# Designing a minibinder for nucleoside diphosphate kinase, one round at a time

A single phenylalanine in a target loop gives this site its character: a flat, greasy ring that several binder side chains reach at once. The target is nucleoside diphosphate kinase, an enzyme that passes phosphate groups between nucleotides, and the binder is a small three-helix protein. Structures and outcomes here are all computed, not measured, so nothing below shows that any design really binds.

Target sequence: MILEDSSGQRNTSKAELRSKSKMTEQTLFVVKPDGVQRKIVGEIISRFEKRGFNIVKLKMFTFTRSMAEEFYSAHKSKPFFEELVSFITSGRVVAVVIEGNNAIATTRLMIGSTKSFEAAPGTIRGDFGLGISDNIIHASDSKESFDKEVVVLFK

Starting binder: SREELEAEFRRRFREFKREFEKQGYDNGDHEVAYLFAKLKKELGSRFRSQSEFFEMLRKVRREQ

The two are predicted to dock like this:
């Protein structure tokens, strides 16, 4: 409903709403091998669809070592590179590109915290994680990350 | 036996978790990858499937 007051209306014009909205903003998430093993792929996807996001791409696959090294390239000189590659290649994953309003930030909120803080109830990690370093799912943390990750995952 | 494997898995899990913590590693996200890598290398061949391995890892992690 466009609230009234045609001269000083609080509601933004249709064109202005489109220019302020990130209606076409894309992000991605990856359900990791432990998330797939938990059999929560469908639940995760359903949450994003129910939130109003469009599914743009959807792929189930197993990372090759080469893909995983590219995906984790920023970690190549860090202590856990081999462990991360070993983990992400250990079973099937599901990569999903979604689009919608404020997709990057909203997806990160829906997924929940990865840190030592407990993820809130209602988030994916809070509802399905073990309350510690259970990291069932990855999501792009910025547009820059999305641009790099989408090329690796969907070449 | 399954009981013996589970007991050994718990023992190794605690050992590797302590090893991770002692090294001062700063990232809870990496702990799962570390434990997975160590436990799979040492005990992975004793599981019939990757699914069975993950189920054990999850079970033991819940027992923290």
């Amino acid at each position: 409903m466009i609230l009234e007051d045609s001269s000083g209306q609080r509601n933004t014009s249709k064109a202005e709403l489109r220019s302020k909205s990130k209606m076409t903003e894309q992000t991605l998430f990856v359900v990791k091998p432990d998330g797939v093993q938990r059999k929560i792929v469908g639940e995760i996807i359903s949450r994003f669809e129910k939130r109003g996001f469009n599914i743009v791409k959807l792929k189930m696959f197993t990372f090759t070592r080469s893909m995983a090294e590219e995906f984790y390239s920023a970690h190549k000189s860090k202590p856990f590179f081999e462990e991360l590659v070993s983990f992400i290649t250990s079973g099937r994953v599901v990569a999903v590109v979604i689009e919608g309003n404020n997709a990057i930030a909203t997806t990160r909120l829906m997924i929940g915290s990865t840190k030592s803080f407990e993820a809130a109830p209602g988030t994916i990690r809070g509802d399905f994680g073990l309350g510690i370093s259970d990291n069932i799912i990855h999501a792009s943390d910025s547009k820059e990350s999305f641009d790099k990750e989408v090329v690796v995952l969907f070449k | 036996s399954r009981e013996e494997l589970e007991a050994e898995f718990r023992r190794r899990f605690r050992e590797f978790k302590r090893e991770f913590e002692k090294q001062g590693y700063d990232n809870g996200d990496h702990e799962v990858a570390y434990l997975f890598a160590k436990l799979k290398k040492e005990l992975g061949s004793r599981f019939r499937s990757q699914s069975e391995f993950f189920e054990m890892l999850r079970k033991v992690r819940r027992e923290q």

That phenylalanine is the target's F80. In the starting design the binder's F20, Y25, H30 and Y34 all lie against it. A second greasy spot, the target's F87, is covered by the binder's V32, F36 and F54. Around these sits a polar rim: the binder's D29 reaches the target's N135, its R61 pairs with the target's D134, and its R58 hydrogen-bonds to the target's Q37. Each round below changes the best design so far, called the parent.

**Round 1.** The changes are Y to M at position 25, in the loop between helices 1 and 2, and A to K at position 33, in helix 2. Together they are predicted to diminish binding greatly, and the parent stays. Y25 had rested on the target's P79 and F80, and A33 on its E83 and L84. With M25 and K33, the model no longer settles on a placement for the binder. Size may matter at 33, where a long lysine replaces a very small side chain, but the round cannot separate the two changes.

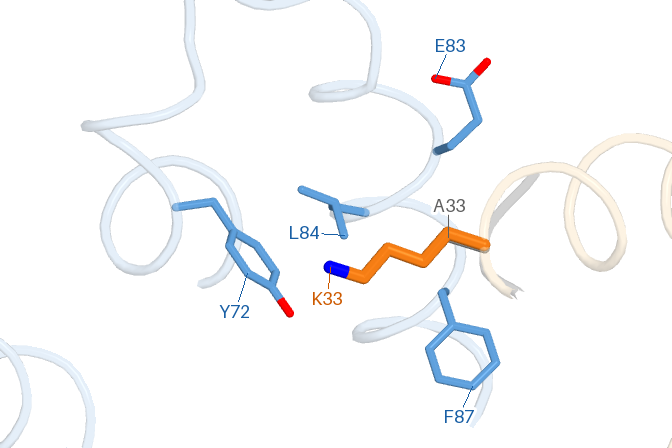
A to K at position 33, laid onto the earlier design's pose, with the old side chain gray, the new one orange and the target's Y72, E83, L84 and F87 blue. Here and below, any dashes link polar atoms that lie close in one sampled model; the discussion ignores those that don't recur across predictions.

**Round 2.** Two helix 3 positions change: F to N at 54 and R to K at 58. The pair is far inferior to the parent by the score, so the parent is kept. F54 had filled a pocket made by the target's P33, D34, Q37 and F87, while R58 hydrogen-bonded to the target's Q37 and lay along its R38 and L130. Neither replacement is placed reliably. Asparagine is smaller and polar, probably a poor stand-in for a ring beside F87, though the lysine may share the blame.

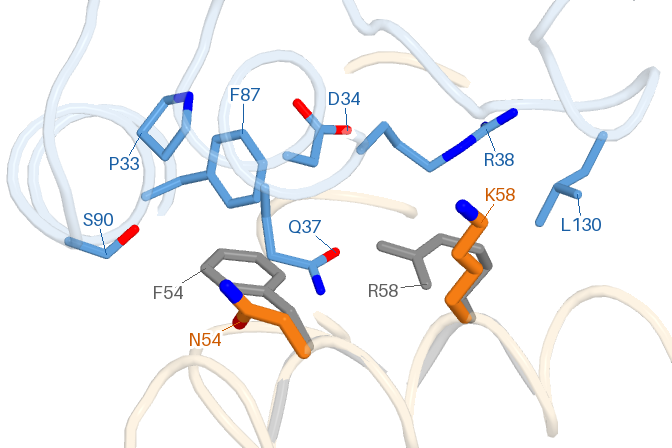
F to N at position 54 and R to K at position 58, laid onto the earlier design's pose, near the target's P33, D34, Q37, R38, F87, S90 and L130.

**Round 3.** F becomes M at position 20, in helix 1, and D becomes H at position 29, in helix 2. This is expected to reduce affinity, plainly though not drastically, and neither change is kept. F20 had packed against the target's F80, and D29 had hydrogen-bonded to its N135. The model gives no trustworthy position for M20 or H29. One change removes a ring and the other a negative charge; either loss could plausibly hurt.

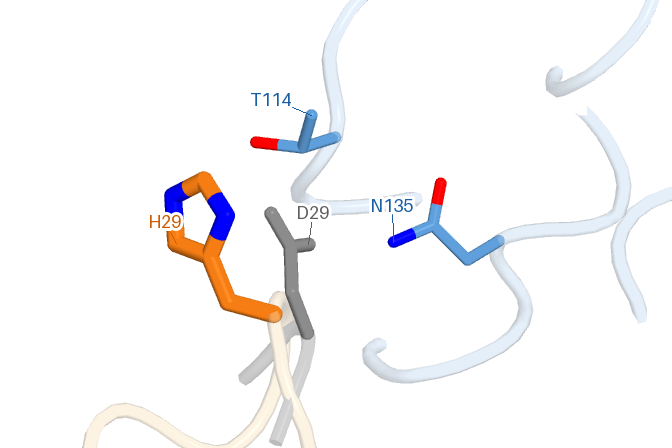
D to H at position 29, near the target's T114 and N135.

**Round 4.** Both changes are in helix 3: S to N at position 51 and R to G at position 62. By the score the result is level with the parent, which stays in place. S51 only grazes the target's Q37, and N51 does the same. R62 had lain on the target's L130 while sitting near the like-charged R38 of the target; G62 has almost no contact left. Shedding a positive charge near another may offset the lost packing.

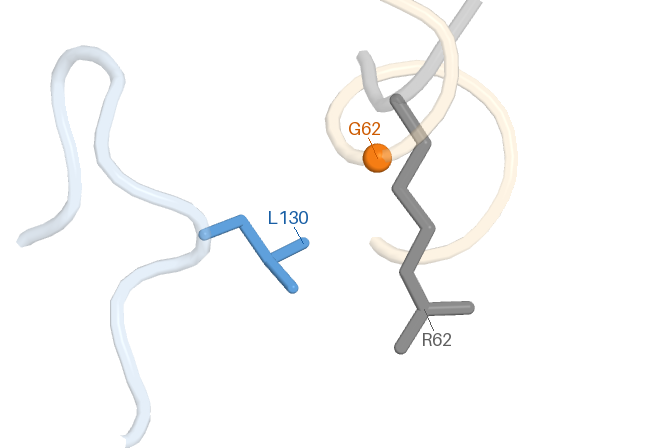
R to G at position 62, near the target's L130.

**Round 5.** A changes to I at position 33, in helix 2, and Q to L at position 64, at the chain's end. The pair is inferior by the score, and the parent is retained. I33 keeps A33's contacts with the target's E83 and L84 and even adds F87, but the neighboring V32 of the binder loses its own hold on F87. The bulkier side chain may crowd its neighbor. Position 64 has no steady contact with the target before or after, so it offers no visible explanation.

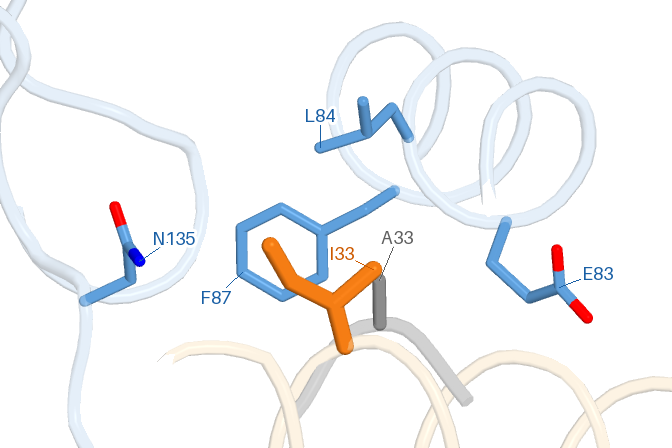
A to I at position 33, near the target's E83, L84, F87 and N135.

**Round 6.** Two helix 2 residues change: H to F at position 30 and Y to D at position 34. Affinity is expected to fall steeply, and the design is not carried forward. H30 had sat on the target's F80 and L84, and Y34 on F80 as well. Afterwards the binder has no dependable placement. A short, charged aspartate is probably a poor partner for F80's ring, but what F30 does alone remains unknown.

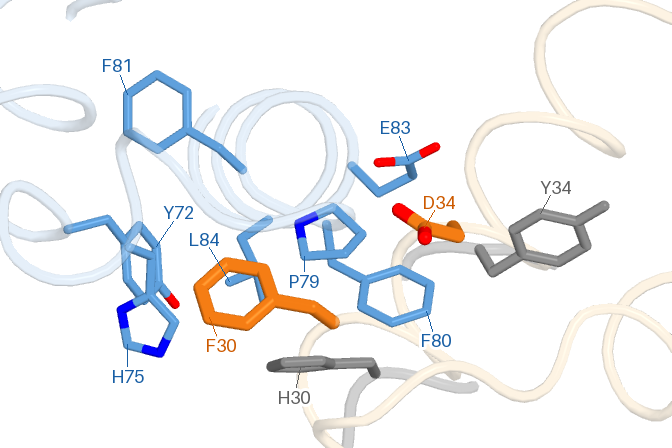
H to F at position 30 and Y to D at position 34, laid onto the earlier design's pose, near the target's Y72, H75, P79, F80, F81, E83 and L84.

**Round 7.** The loop residue at position 25 goes from Y to Q, and helix 3's position 54 goes from F to T. Binding is predicted to diminish greatly, leaving the parent unchanged. Y25 had touched the target's P79 and F80, and F54 had filled the space among its P33, D34, Q37 and F87. The model cannot place the new pair with confidence. Like the asparagine tried earlier at 54, threonine is small and has no ring, which may leave that pocket underfilled.

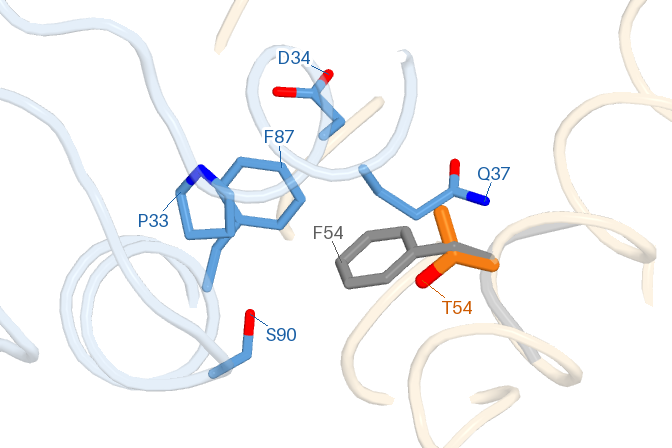
F to T at position 54, laid onto the earlier design's pose, near the target's P33, D34, Q37, F87 and S90.

**Round 8.** Helix 2 takes both changes, A to H at position 33 and F to N at position 36. The result is much inferior by the score, and the parent holds. A33 had nestled by the target's E83 and L84, while F36 had covered its F87 and S90. No reliable arrangement emerges for H33 and N36. A polar asparagine is likely a weak substitute for a ring against F87, and a larger residue at 33 may add to the trouble.

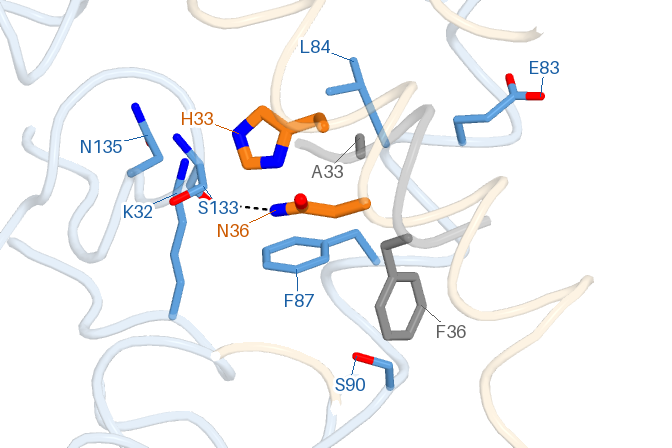
A to H at position 33 and F to N at position 36, near the target's K32, E83, L84, F87, S90, S133 and N135.

**Round 9.** Y turns into I at position 25, in the loop, and Y into Q at position 34, in helix 2. Together they are expected to reduce affinity severely, so neither is adopted. Both tyrosines had lain against the target's F80, and Y25 had also touched its P79. With I25 and Q34 the predicted placement becomes unreliable. Glutamine is polar and lacks a ring to set against F80, a possible reason that leaves the isoleucine's share open.

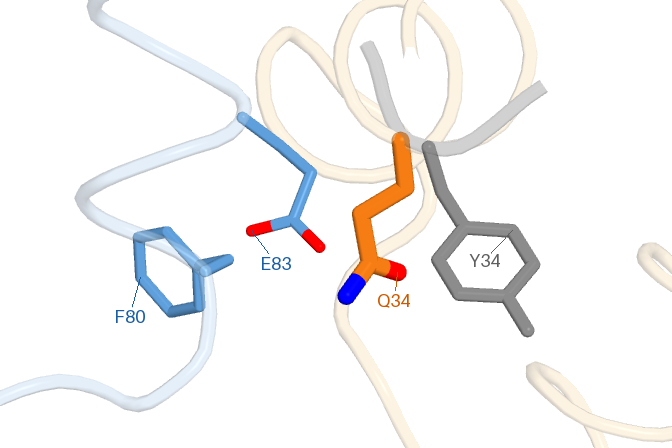
Y to Q at position 34, near the target's F80 and E83.

**Round 10.** The loop's position 25 changes from Y to D, and helix 3's position 61 from R to M. Predicted binding is essentially unchanged, and the parent stays. D25 still touches the target's F80 but leaves P79. M61 gives up R61's salt bridge with the target's D134, keeps contact with L130 and gains S133. The binder's D29 also loses its hydrogen bond to the target's N135. Methionine's greasy contacts may partly repay the lost charge pairing.

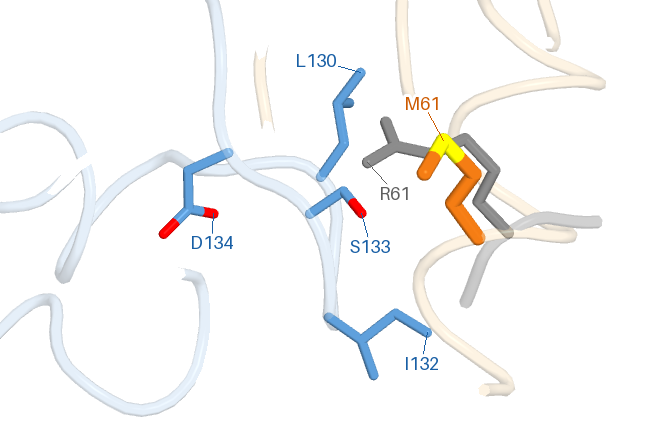
R to M at position 61, near the target's L130, I132, S133 and D134.

**Round 11.** Y to D at position 25, in the loop, is now paired with V to F at position 32, in helix 2. The pair is predicted to boost binding by a large margin; both changes are carried forward in a new parent. F32 keeps V32's contact with the target's F87, trades S133 for D34 and N135, and puts a larger, aromatic surface there, a likely help. D25 still touches F80. Nearby, the binder's Q23 now meets the target's P79, and D29 bonds to N135 through its backbone instead of its side chain. D25 was also present in the level result just before, which hints at F32's importance without isolating it.

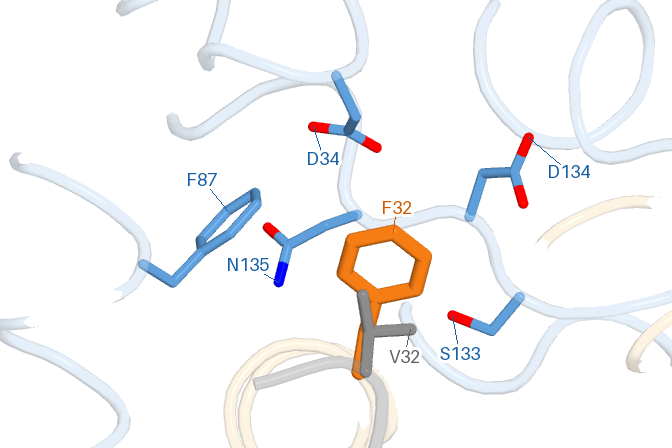
V to F at position 32, near the target's D34, F87, S133, D134 and N135.

**Round 12.** The changes are Y to F at position 34, in helix 2, and Q to V at position 50, in helix 3. By the score this is far inferior, and the parent remains. F34 keeps Y34's contact with the target's E83 and adds F80, so its contacts alone show no loss. Q50's side chain had hydrogen-bonded to the backbone of the target's S90; V50 cannot do so and has no steady contact. That lost bond is a plausible cause, although tyrosine's missing hydroxyl may matter too.

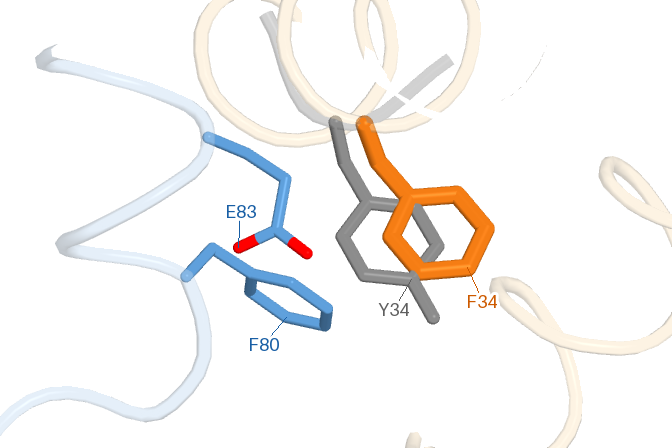
Y to F at position 34, near the target's F80 and E83.

**Round 13.** G becomes P at position 28, at the start of helix 2, and R becomes M at position 61, in helix 3. Affinity is expected to drop sharply, and both changes are set aside. P28 packs on the target's T114, which G28 only brushed. M61 loses R61's salt bridge with the target's D134 and its hydrogen bond to the backbone of S133. The binder's D29 also gives up a salt bridge with the target's R125. Lost charge pairing may contribute, but the proline's part is unclear.

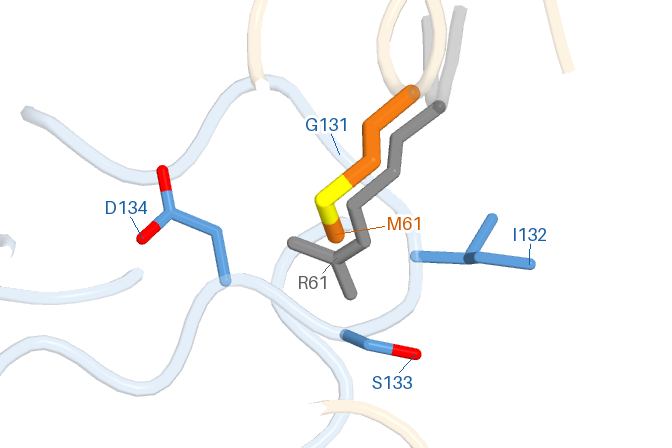
R to M at position 61, near the target's G131, I132, S133 and D134.

**Round 14.** D is replaced by T at position 29, in helix 2, and R by F at position 61, in helix 3. The combination is predicted to diminish binding, and the parent is kept. T29 retains the backbone hydrogen bond to the target's N135 but loses D29's salt bridges with K32 and R125. F61 still touches I132 and S133 but loses the salt bridge with D134. Both replacements are uncharged, so weaker electrostatic pairing is a reasonable, if unseparated, explanation.

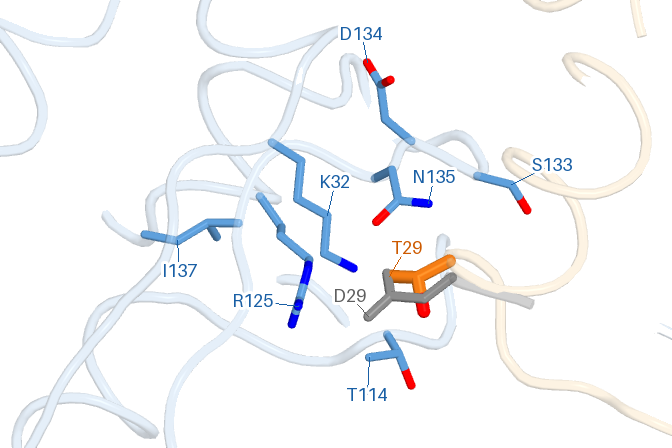
D to T at position 29, near the target's K32, T114, R125, S133, D134, N135 and I137.

**Round 15.** Q gives way to F at position 23, in helix 1, and K to R at position 38, in helix 2. The pair is superior by the score, a plain gain, and both changes join the parent. F23 keeps Q23's contact with the target's P79 and adds F80, while the binder's Y34 regains F80. The binder's R38 still lies against the target's E83, though K38's salt bridge is no longer seen. An extra ring beside F80 may well help; the arginine's contribution is not isolated.

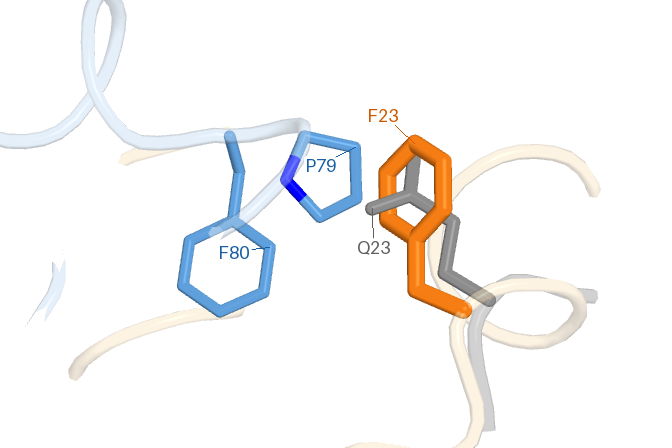
Q to F at position 23, near the target's P79 and F80.

**Round 16.** The same two positions change again, F to I at 23 and R to A at 38. This is expected to reduce affinity strongly, and the parent stands. I23 still touches the target's P79 and F80, so the contacts alone do not condemn it, but it has no ring to offer. A38 no longer reaches the target's E83, and the binder's Y34 lets go of F80. Losing aromatic surface may explain part of the fall, with the shortened side chain at 38 possibly adding to it.

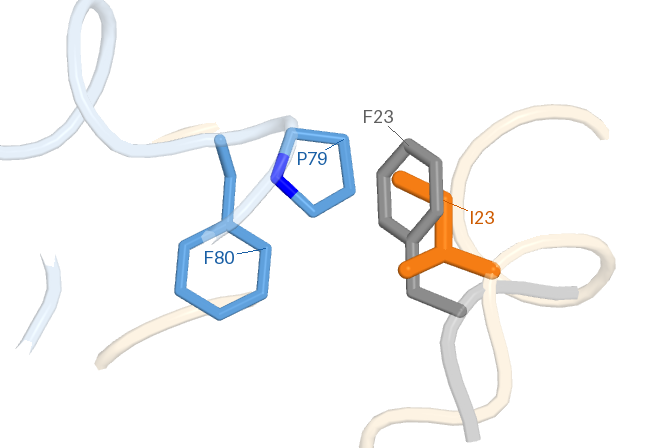
F to I at position 23, near the target's P79 and F80.

**Round 17.** G to P at position 28, where helix 2 begins, returns alongside F to V at position 53, in helix 3. Binding is predicted to improve plainly, and both changes are carried forward. Their own contacts do not explain it: P28 only brushes the target's T114, and position 53 has no steady contact before or after. Elsewhere, the binder's S51 and E55 gain hydrogen bonds to the target's Q37, and R58 packs on D134. Proline can stiffen a chain, which might help here, but the same proline was in a much poorer pair earlier.

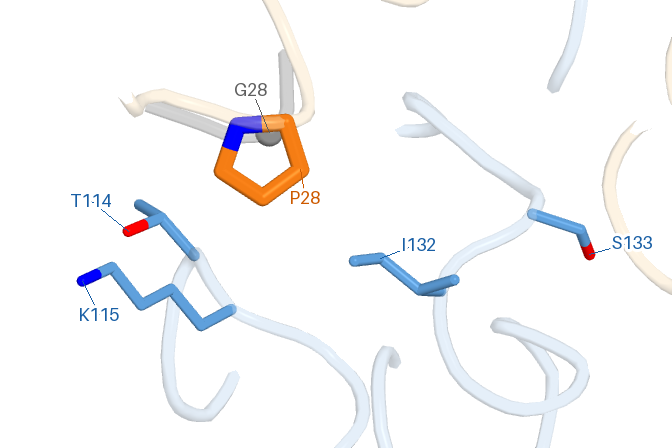
G to P at position 28, near the target's T114, K115, I132 and S133.

**Round 18.** F changes to L at position 32, in helix 2, and R to K at position 58, in helix 3. The pair falls far below the parent by the score and is dropped. L32 keeps the target's N135 but loses D34, F87 and D134. K58 loses R58's hydrogen bonds to Q37 and the backbone of D34, along with its salt bridge to D134. Leucine is smaller and has no ring, and lysine, though still positive, does not recover arginine's contacts. Either could be costly.

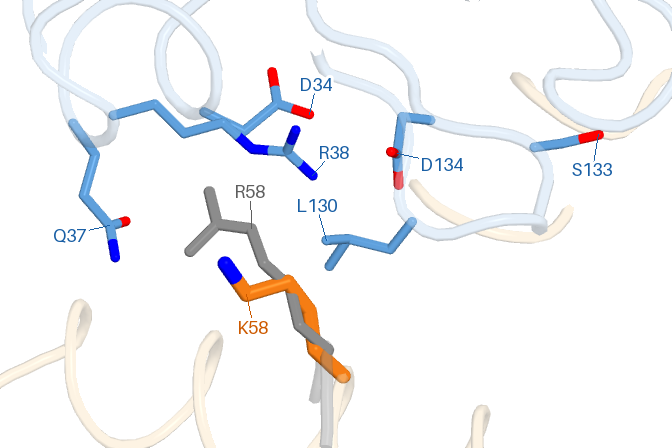
R to K at position 58, near the target's D34, Q37, R38, L130, S133 and D134.

**Round 19.** Position 32, in helix 2, goes from F to K, and position 58, in helix 3, from R to W. Together they are predicted to diminish binding, and the parent is again retained. K32 forms salt bridges with the target's D34 and D134 and still touches F87. W58 packs on the target's R38 and L130 and hydrogen-bonds to D134, but loses R58's salt bridge there and its bonds to Q37 and D34. New charge pairs at 32 evidently do not make up the difference; the loss of arginine's charge at 58 may be one reason.

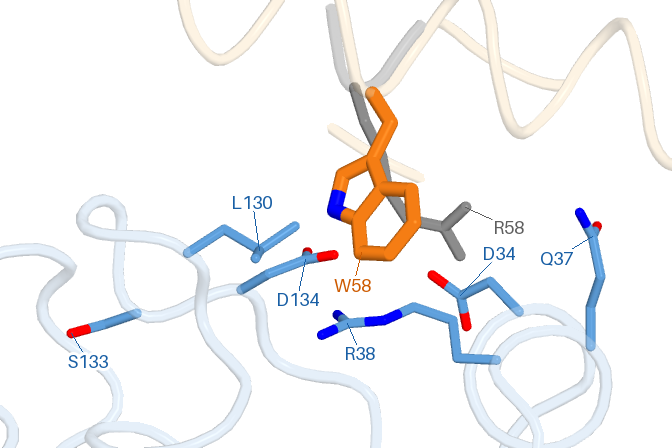
R to W at position 58, near the target's D34, Q37, R38, L130, S133 and D134.

The best design overall is therefore the parent from round 17. It carries F23, D25, P28, F32, R38 and V53, and is predicted to bind far better than the starting design.

Final binder: SREELEAEFRRRFREFKREFEKFGDDNPDHEFAYLFARLKKELGSRFRSQSEVFEMLRKVRREQ

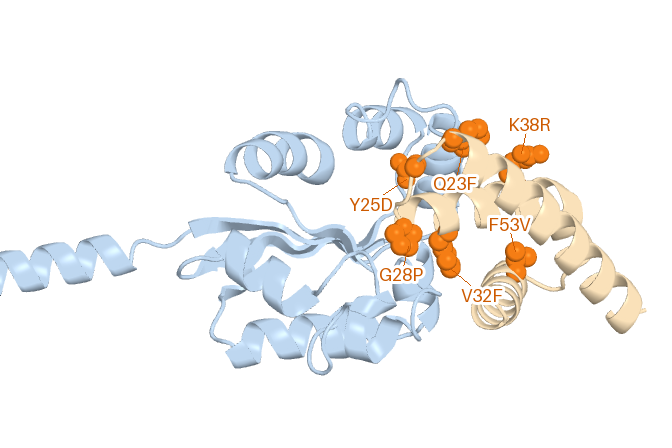
The whole final complex, with the target pale blue, the binder pale orange, and the side chains that differ from the start shown as orange spheres.

**What this target wants from a binder**

The predictions favor aromatic side chains around the target's F80 and F87. Toward F80, the binder's F20, F23 and Y34 serve in the final design, with H30 alongside; toward F87, F32, F36 and F54 do. Small or polar replacements at 34, 36 and 54 all came in poorer pairs, as did isoleucine at 23 and leucine or lysine at 32. Phenylalanine at 34 also lost out, but beside a change at 50, so the value of tyrosine's hydroxyl is unsettled.

Position 33 appears to want something small. Lysine, isoleucine and histidine were all tried there, and every pair containing one scored below its parent. Position 25 is less simple: M, Q and I appeared in failing pairs, while D was level in one pair and part of a large gain in another. In the final design D25 forms a salt bridge with the target's K78.

The polar rim calls for matched charge and hydrogen bonding. The predictions favor aspartate at 29, near the target's R125 and N135, and arginine at 58, which reaches the target's D34, Q37 and D134 despite the nearby positive R38. Glutamine at 50 seems worth keeping for its bond to S90's backbone. Arginine at 61 is a softer preference, since methionine there was level once and much poorer once. Position 62 looks tolerant, as its arginine could become glycine, alongside a change at 51, without a predicted cost.

What to avoid, then, is bulk at 33, lost rings around F80 and F87, and lost charge at 29 and 58. Because changes came in pairs, these remain leanings, and single changes would test them best. Proline at 28 needs that test most, having appeared in both a much poorer pair and a better one.